Scientist: A lone tryptophan sits among the arginines and histidines of this site on the AraC/XylS-type helix-turn-helix domain of RhaS, a Yersinia pestis transcriptional activator.

The target sequence is: YQLLDWLQNNYSEAVEWPELADRFALPLRTLHRQLKNKTGMTPQRYLTRLHLLQARHQLCYSDNSVTDIAYLCGFGDSNHFSTLFKREFSQSPRDLRSQ

The 93-residue minibinder starts as: SEESEEEFEEEDRKIDEGLALMEKLIKEYGLSEEIVKELYRLKGGGLWSILDAFIEEDIEFLKLTAKYIKKLLPEEQKENFEKFAEEMIKLAQ

Here is the predicted structure of the unmutated complex.
């Protein structure tokens, strides 16, 4: 599906949901519904998960600090990042890195 | 196969309700257009995350997201945002 493929390849850019809906000729409510059907989650939650997966990869394969990774992946606060990360993966960034 | 219109009517109604509620409360509590635009663009948990949490009835995430946004706002904007967020939380329950 072209919408999901676009997100997976372009999520690191600023995503504006109304513009994306217009790009795919969809009402915003329809974009929201279709993404939830395809991914099991709401659009912004799915986008946040893509950023968190990027962060998890960096935790495993780089020496950057947890704080640096949070900002590099687009999070405005490392404490909030850690809370979202633990909510998503059931493990804090610090705990993952100590493995 | 194309999904049934009936199957998605409840989701569409809830999405439309959340969008309308956010626009109403944004105006009611006097959030400026410039601030609202920035909060819709905010990575890691802006107004789109508030909408998503409201639609999902995820009160804990709604509160978490509101706390994050408030922390990032200029001091003179925090009270109006807090009132907006408290009403969104109340109506999601």

Colleague: Every structure and binding effect we discuss is inferred by computation, not observed.

Scientist: After the binder substitutions I26V and K43P, does it bind more or less avidly?

Colleague: Apparently neither; predicted binding looks unchanged, so the start remains the running best. In the binder's loop, proline trades a hydrogen bond to target S12 for backbone bonds to Q44 and T48, and the pose shifts. Binder position 26 makes no lasting contact.

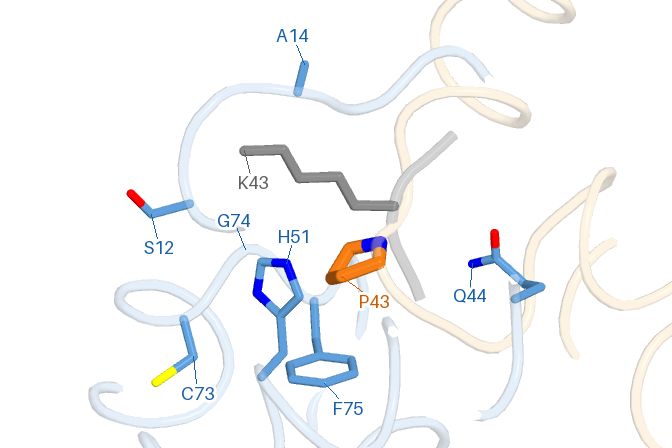
K43P near target S12, Q44 and H51, with the old side chain gray, the new orange and target residues blue. The close-ups each come from a single predicted structure, whose polar contacts are dashed; the text goes by what most predictions agree on, which may be fewer bonds.

Scientist: Are K37R and K43Y likely to strengthen binding?

Colleague: No, they probably weaken it greatly. Binder K37 has no stable contact to lose, while K43 touches target S12 and G74. The variant cannot be placed reliably, so its contacts are unknown.

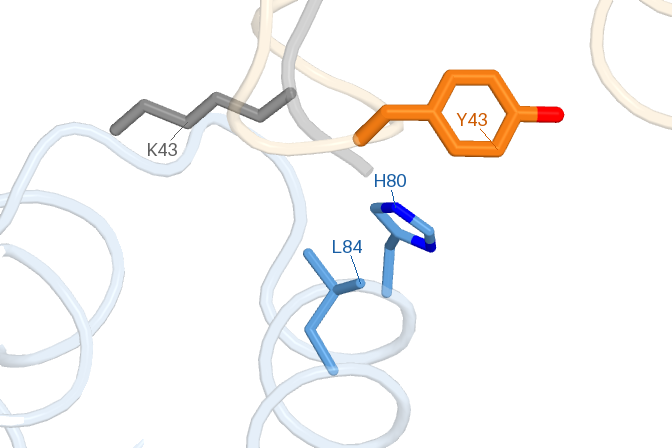
K43Y near target H80 and L84, with the old binder overlaid on the new pose.

Scientist: What is your best estimate for K43Y with L64H?

Colleague: Much weaker binding, by this estimate. Tyrosine lies against target L47, H51 and F75, and histidine adds a hydrogen bond to target H80, but binder W48 loses target L28 and binder D52 loses its bond to target H32. Tyrosine may be too bulky here, though neither round isolates it.

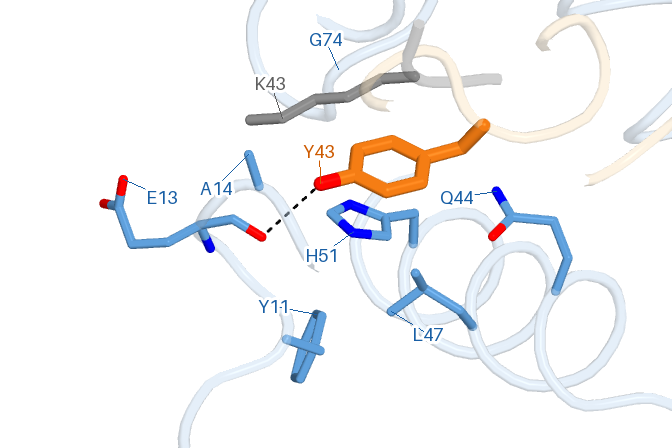
K43Y among target E13, L47, H51 and G74.

Scientist: True or false: F61K with L72H changes binding very little.

Colleague: False; predicted binding deteriorates sharply, with no trustworthy pose. On binder helix 4, F61 rests against target L84 and R87, while L72 only grazes G76. Lysine may suit that greasy, positively charged patch poorly.

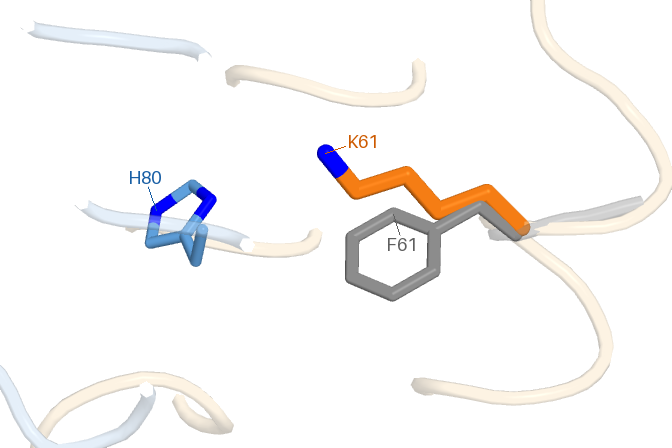
F61K near target H80, with the old binder overlaid on the new pose.

Scientist: Does the F8D, E56N variant bind more tightly than the running best?

Colleague: No; modelled binding is far weaker. Binder position 8 still touches target R33, but neutral asparagine on helix 3 gives up the salt bridge to target K36, which may contribute.

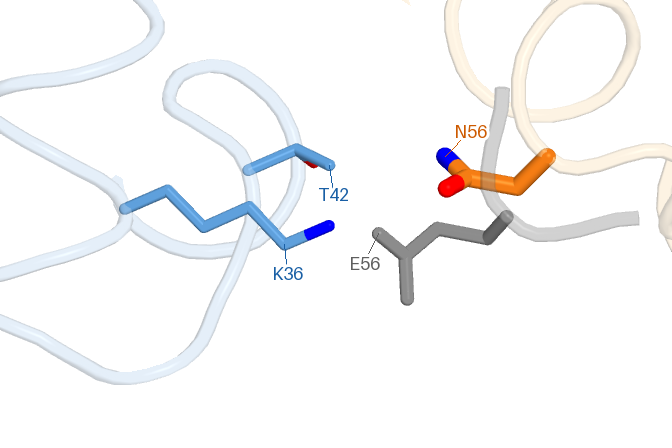
E56N beside target K36 and T42.

Scientist: After G44L and W48I, is binding more or less avid?

Colleague: Far less, the prediction suggests, and no dependable pose emerges. Binder W48 on helix 3 covers target W17, P18, L28 and Q44, a surface isoleucine probably cannot span. The loop glycine, whose backbone bonds to target H80, changes too, so the cause is uncertain.

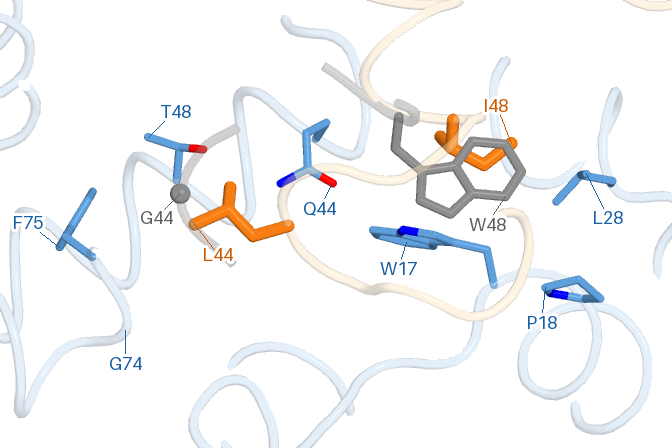
W48I and G44L near target W17, P18, L28 and F75.

Scientist: Is I15Q with L64Y likely to strengthen binding?

Colleague: No, it is expected to weaken it severely, leaving the pose unresolved. Binder I15 lies against target R29 and H32, and binder L64 against target H80 and T83. Added polarity at the first or bulk at the second could be responsible.

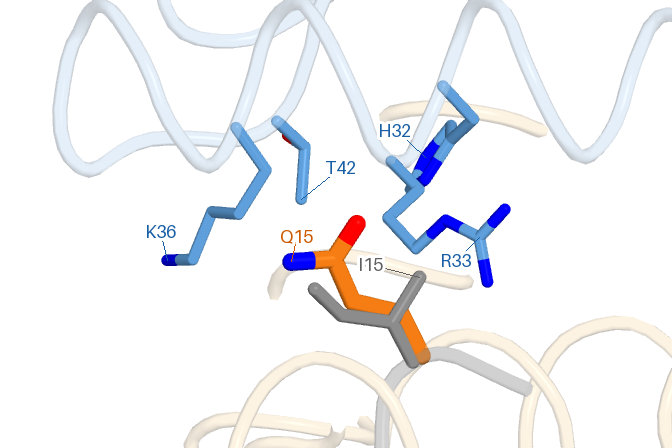
I15Q near target H32, R33 and K36, with the old binder overlaid on the new pose.

Scientist: Would you estimate that W48M with Y68M strengthens, weakens or preserves binding?

Colleague: Weakens it greatly, by this estimate, with no credible pose. The binder loses one ring against target W17 and P18 and another against D77 and H80. Flexible methionines may replace those flat surfaces poorly.

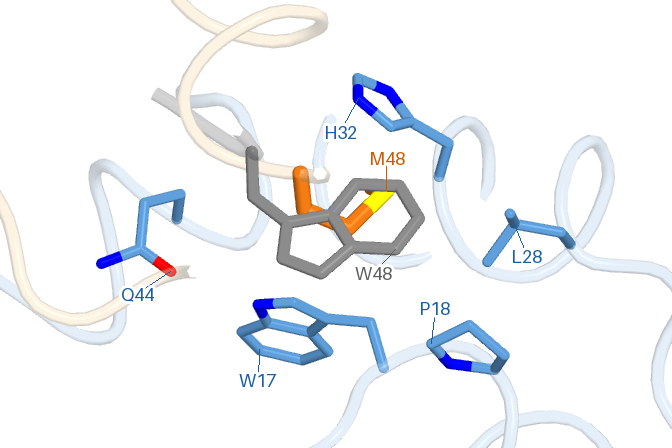
W48M beside target W17, P18 and L28.

Scientist: True or false: F8E with D12W makes little difference.

Colleague: False; computed binding deteriorates badly. On helix 1, tryptophan spreads over target R29, T30, H32 and R33 but forfeits the salt bridge to R33. Binder E8 takes up that bridge, apparently without compensating.

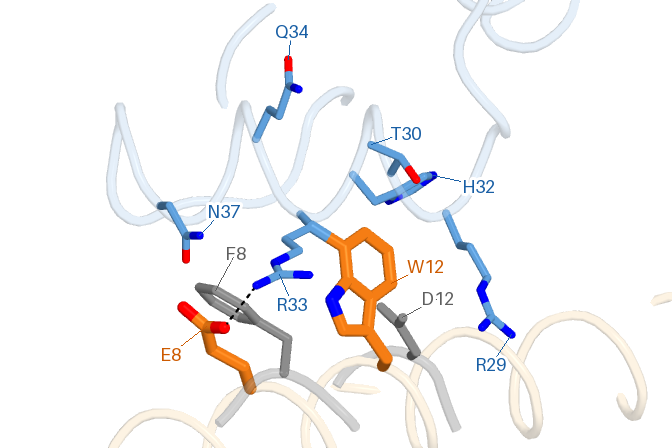
D12W and F8E near target R29, T30 and R33.

Scientist: Does the D12E, Y68F variant bind more tightly?

Colleague: Yes, it is predicted to, and it becomes the running best. The longer glutamate keeps the salt bridge to target R33, adds one to R29 and hydrogen-bonds to T30. Phenylalanine stays against target H80 but loses the bond to G76. The acid's reach may help, though neither substitution is isolated.

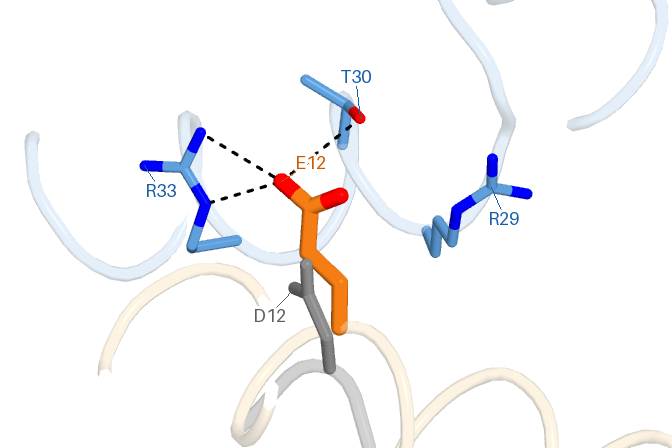
D12E beside target R29, T30 and R33.

Scientist: After adding I15F and L72K, is binding more or less avid?

Colleague: More avid, it seems from the prediction, and both carry forward. Phenylalanine keeps target R29 and H32 and exchanges R33 for L28, a plausible hydrophobic partner. Lysine bonds to the backbone of target G76, where leucine has no persistent contact.

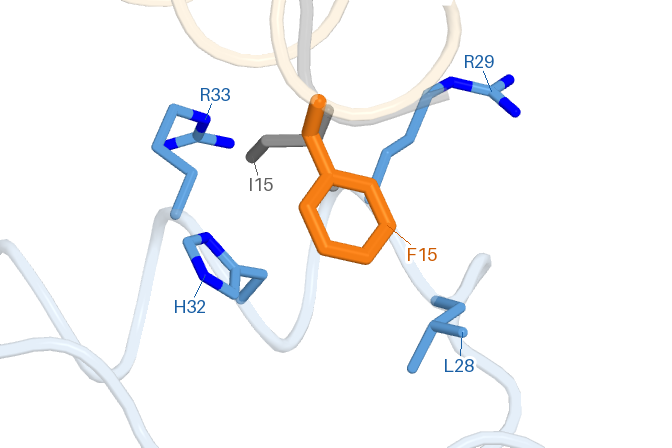
I15F against target L28, R29 and H32.

Scientist: Are E12D and S49Q likely to strengthen binding?

Colleague: No, they probably weaken it. The shorter acid loses the salt bridge to target R29 and the bond to T30, while glutamine presses against target Q44, which serine only brushes. Either could be responsible.

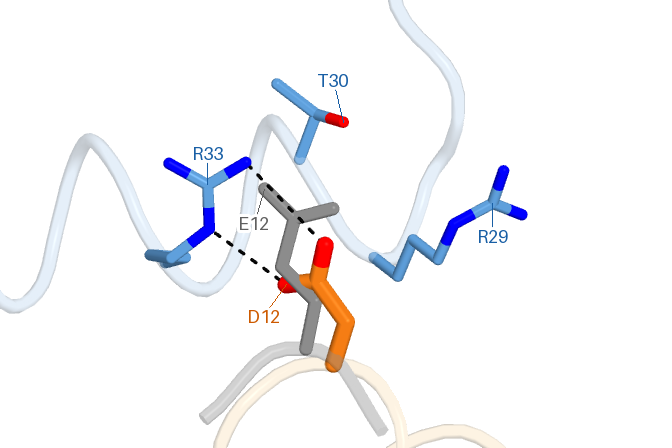
E12D beside target R29, T30 and R33.

Scientist: Your best estimate for G45T with D52H?

Colleague: A large weakening, by this estimate. On helix 3, histidine loses aspartate's hydrogen bonds to target H32 and T42, despite gaining one to the Q44 backbone. Threonine adds contact with target H80. The lost bonds may outweigh these gains.

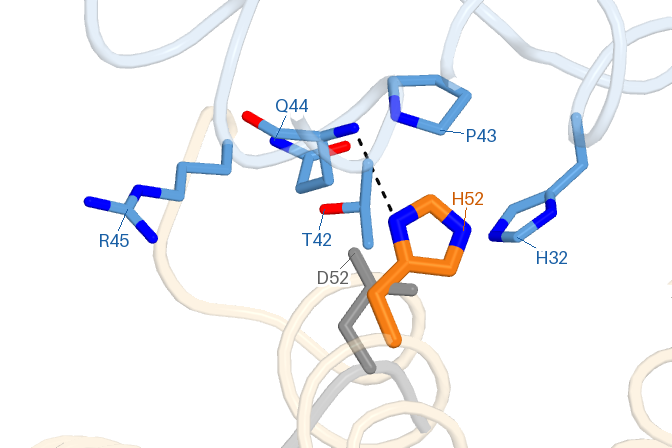
D52H among target H32, T42, P43 and Q44.

Scientist: True or false: E23K with G44V leaves binding as it is.

Colleague: False, narrowly; predicted binding improves slightly, giving a new running best. Valine settles against target H51 and F75, whereas glycine merely skims the surface. That filling is a plausible reason, although K23, without any steady target contact, could act indirectly.

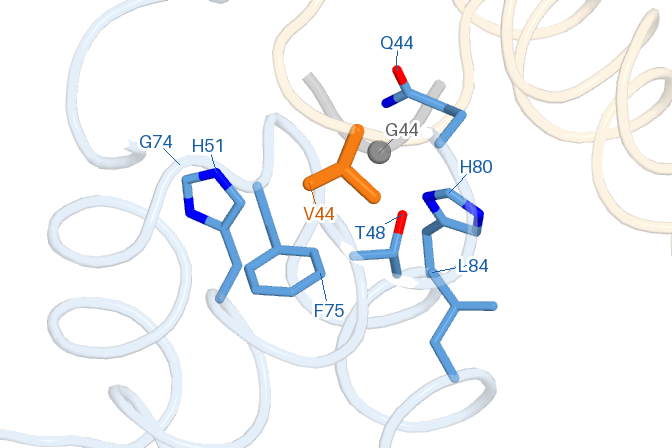
G44V near target T48, H51 and F75.

Scientist: Does the D52Y, F68L variant bind more tightly?

Colleague: No; computed binding is far weaker. Tyrosine touches target H32, T42 and Q44 without aspartate's hydrogen bonds, again suggesting that a ring suits this polar spot poorly. Leucine keeps target H80 but loses D77.

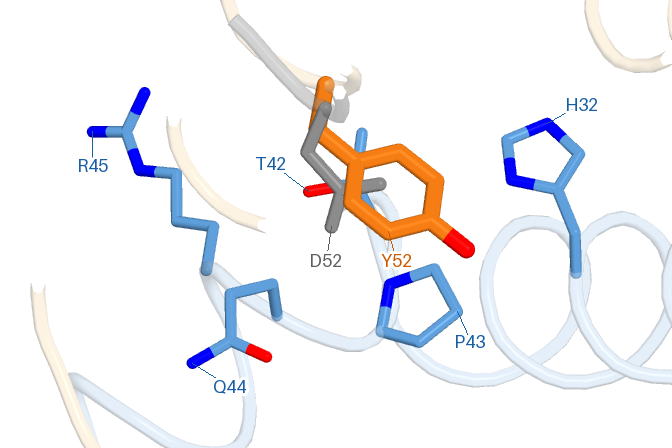
D52Y among target H32, T42 and Q44.

Scientist: After E12D and E28D, is binding more or less avid?

Colleague: Apparently neither; it looks unchanged in the prediction, and the running best stands. Aspartate loses target T30 but this time bridges both R29 and R33, while binder position 28 stays off the interface. So the earlier E12D setback may reflect S49Q or the missing R29 bridge.

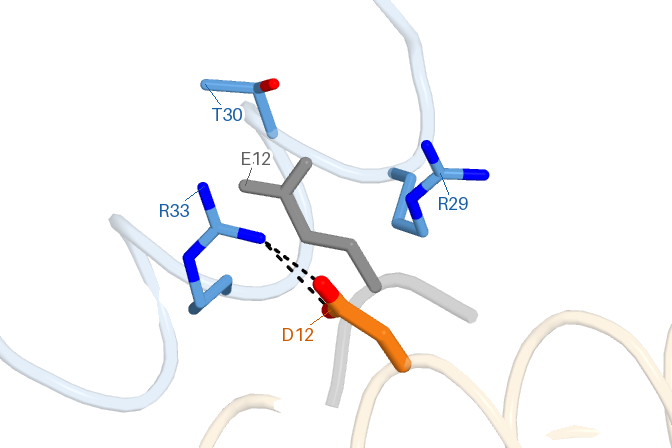
E12D near target R29, T30 and R33.

Scientist: Are R41K and K43P likely to strengthen binding?

Colleague: No, they are probably neutral, and neither is kept. Lysine on helix 2 turns a glancing contact with target E16 into a salt bridge. Proline retains the backbone bond to target Q44 but loses S12. The changes may offset each other.

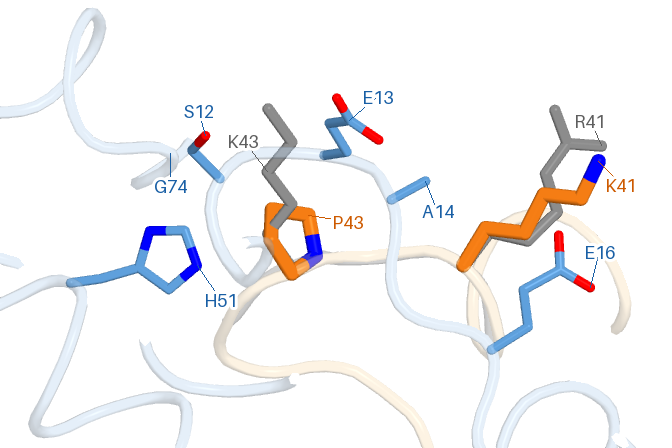
K43P and R41K near target S12, E16 and G74.

Scientist: What do you estimate for V44G with F61Y?

Colleague: Weaker binding, by this estimate. Glycine regains its backbone bond to target H80 but surrenders H51 and F75, while tyrosine keeps phenylalanine's partners. That again hints at valine's value, without isolating it.

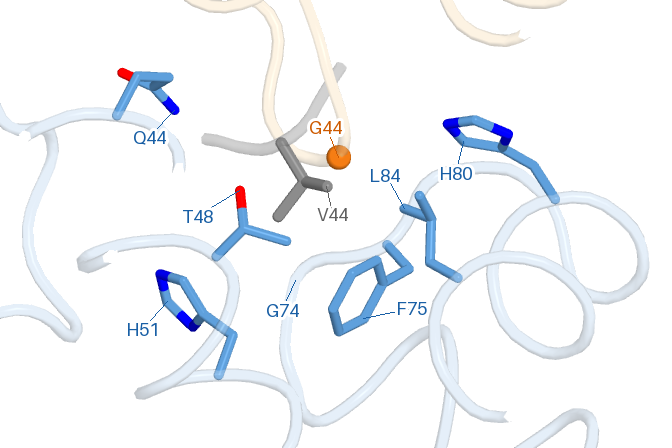
V44G near target H51, F75 and H80.

Scientist: True or false: D16Q with F61W changes binding very little.

Colleague: False; modelled binding deteriorates steeply. Glutamine on helix 1 replaces a salt bridge to target R29 with a hydrogen bond. Tryptophan keeps target L84 and R87 and adds R45. Lost charge or excess bulk could explain it.

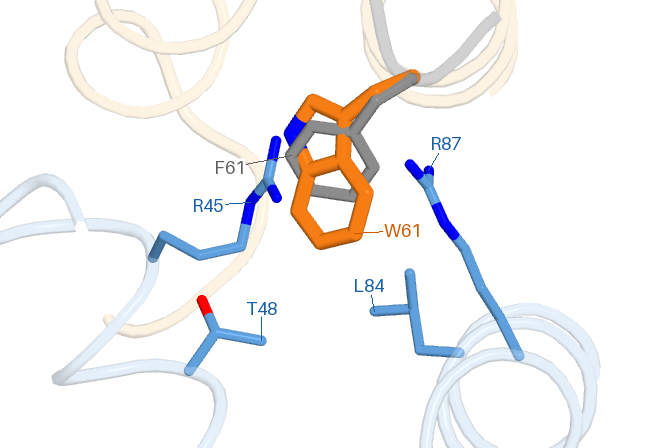
F61W beside target R45, L84 and R87.

Scientist: Which design comes out best overall?

Colleague: The one carrying D12E, I15F, E23K, G44V, Y68F and L72K, with a confidently modelled interface and predicted binding far better than the start's.

Its sequence is: SEESEEEFEEEERKFDEGLALMKKLIKEYGLSEEIVKELYRLKVGGLWSILDAFIEEDIEFLKLTAKFIKKKLPEEQKENFEKFAEEMIKLAQ

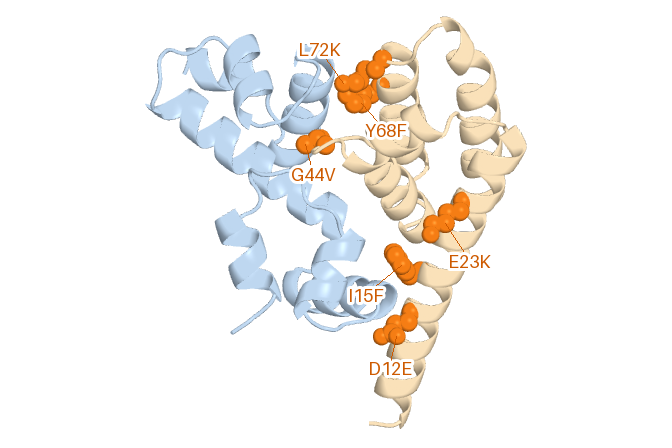
The final complex, target pale blue and binder pale orange, with side chains that differ from the start as orange spheres.

Scientist: So what does this target want from a binder?

Colleague: The predictions favor acids at binder positions 12 and 16, facing target R29 and R33, with either glutamate or aspartate workable at 12. They also favor a compact, hydrogen-bonding aspartate at 52, against target H32 and T42.

For packing, they favor tryptophan at 48 over target W17 and P18, valine at 44 against target H51 and F75, and phenylalanines at 15, 61 and 68, meeting target L28, L84 and H80 respectively. Leucine stays at binder position 64, while 43 accepts lysine or proline.

Because the substitutions come in pairs, each preference is an inference. Still, the predictions argue against removing the binder's acids at 12, 16, 52 or 56, shrinking W48, replacing F61, or putting rings at 43 or 64, even where a larger side chain touches more of the target.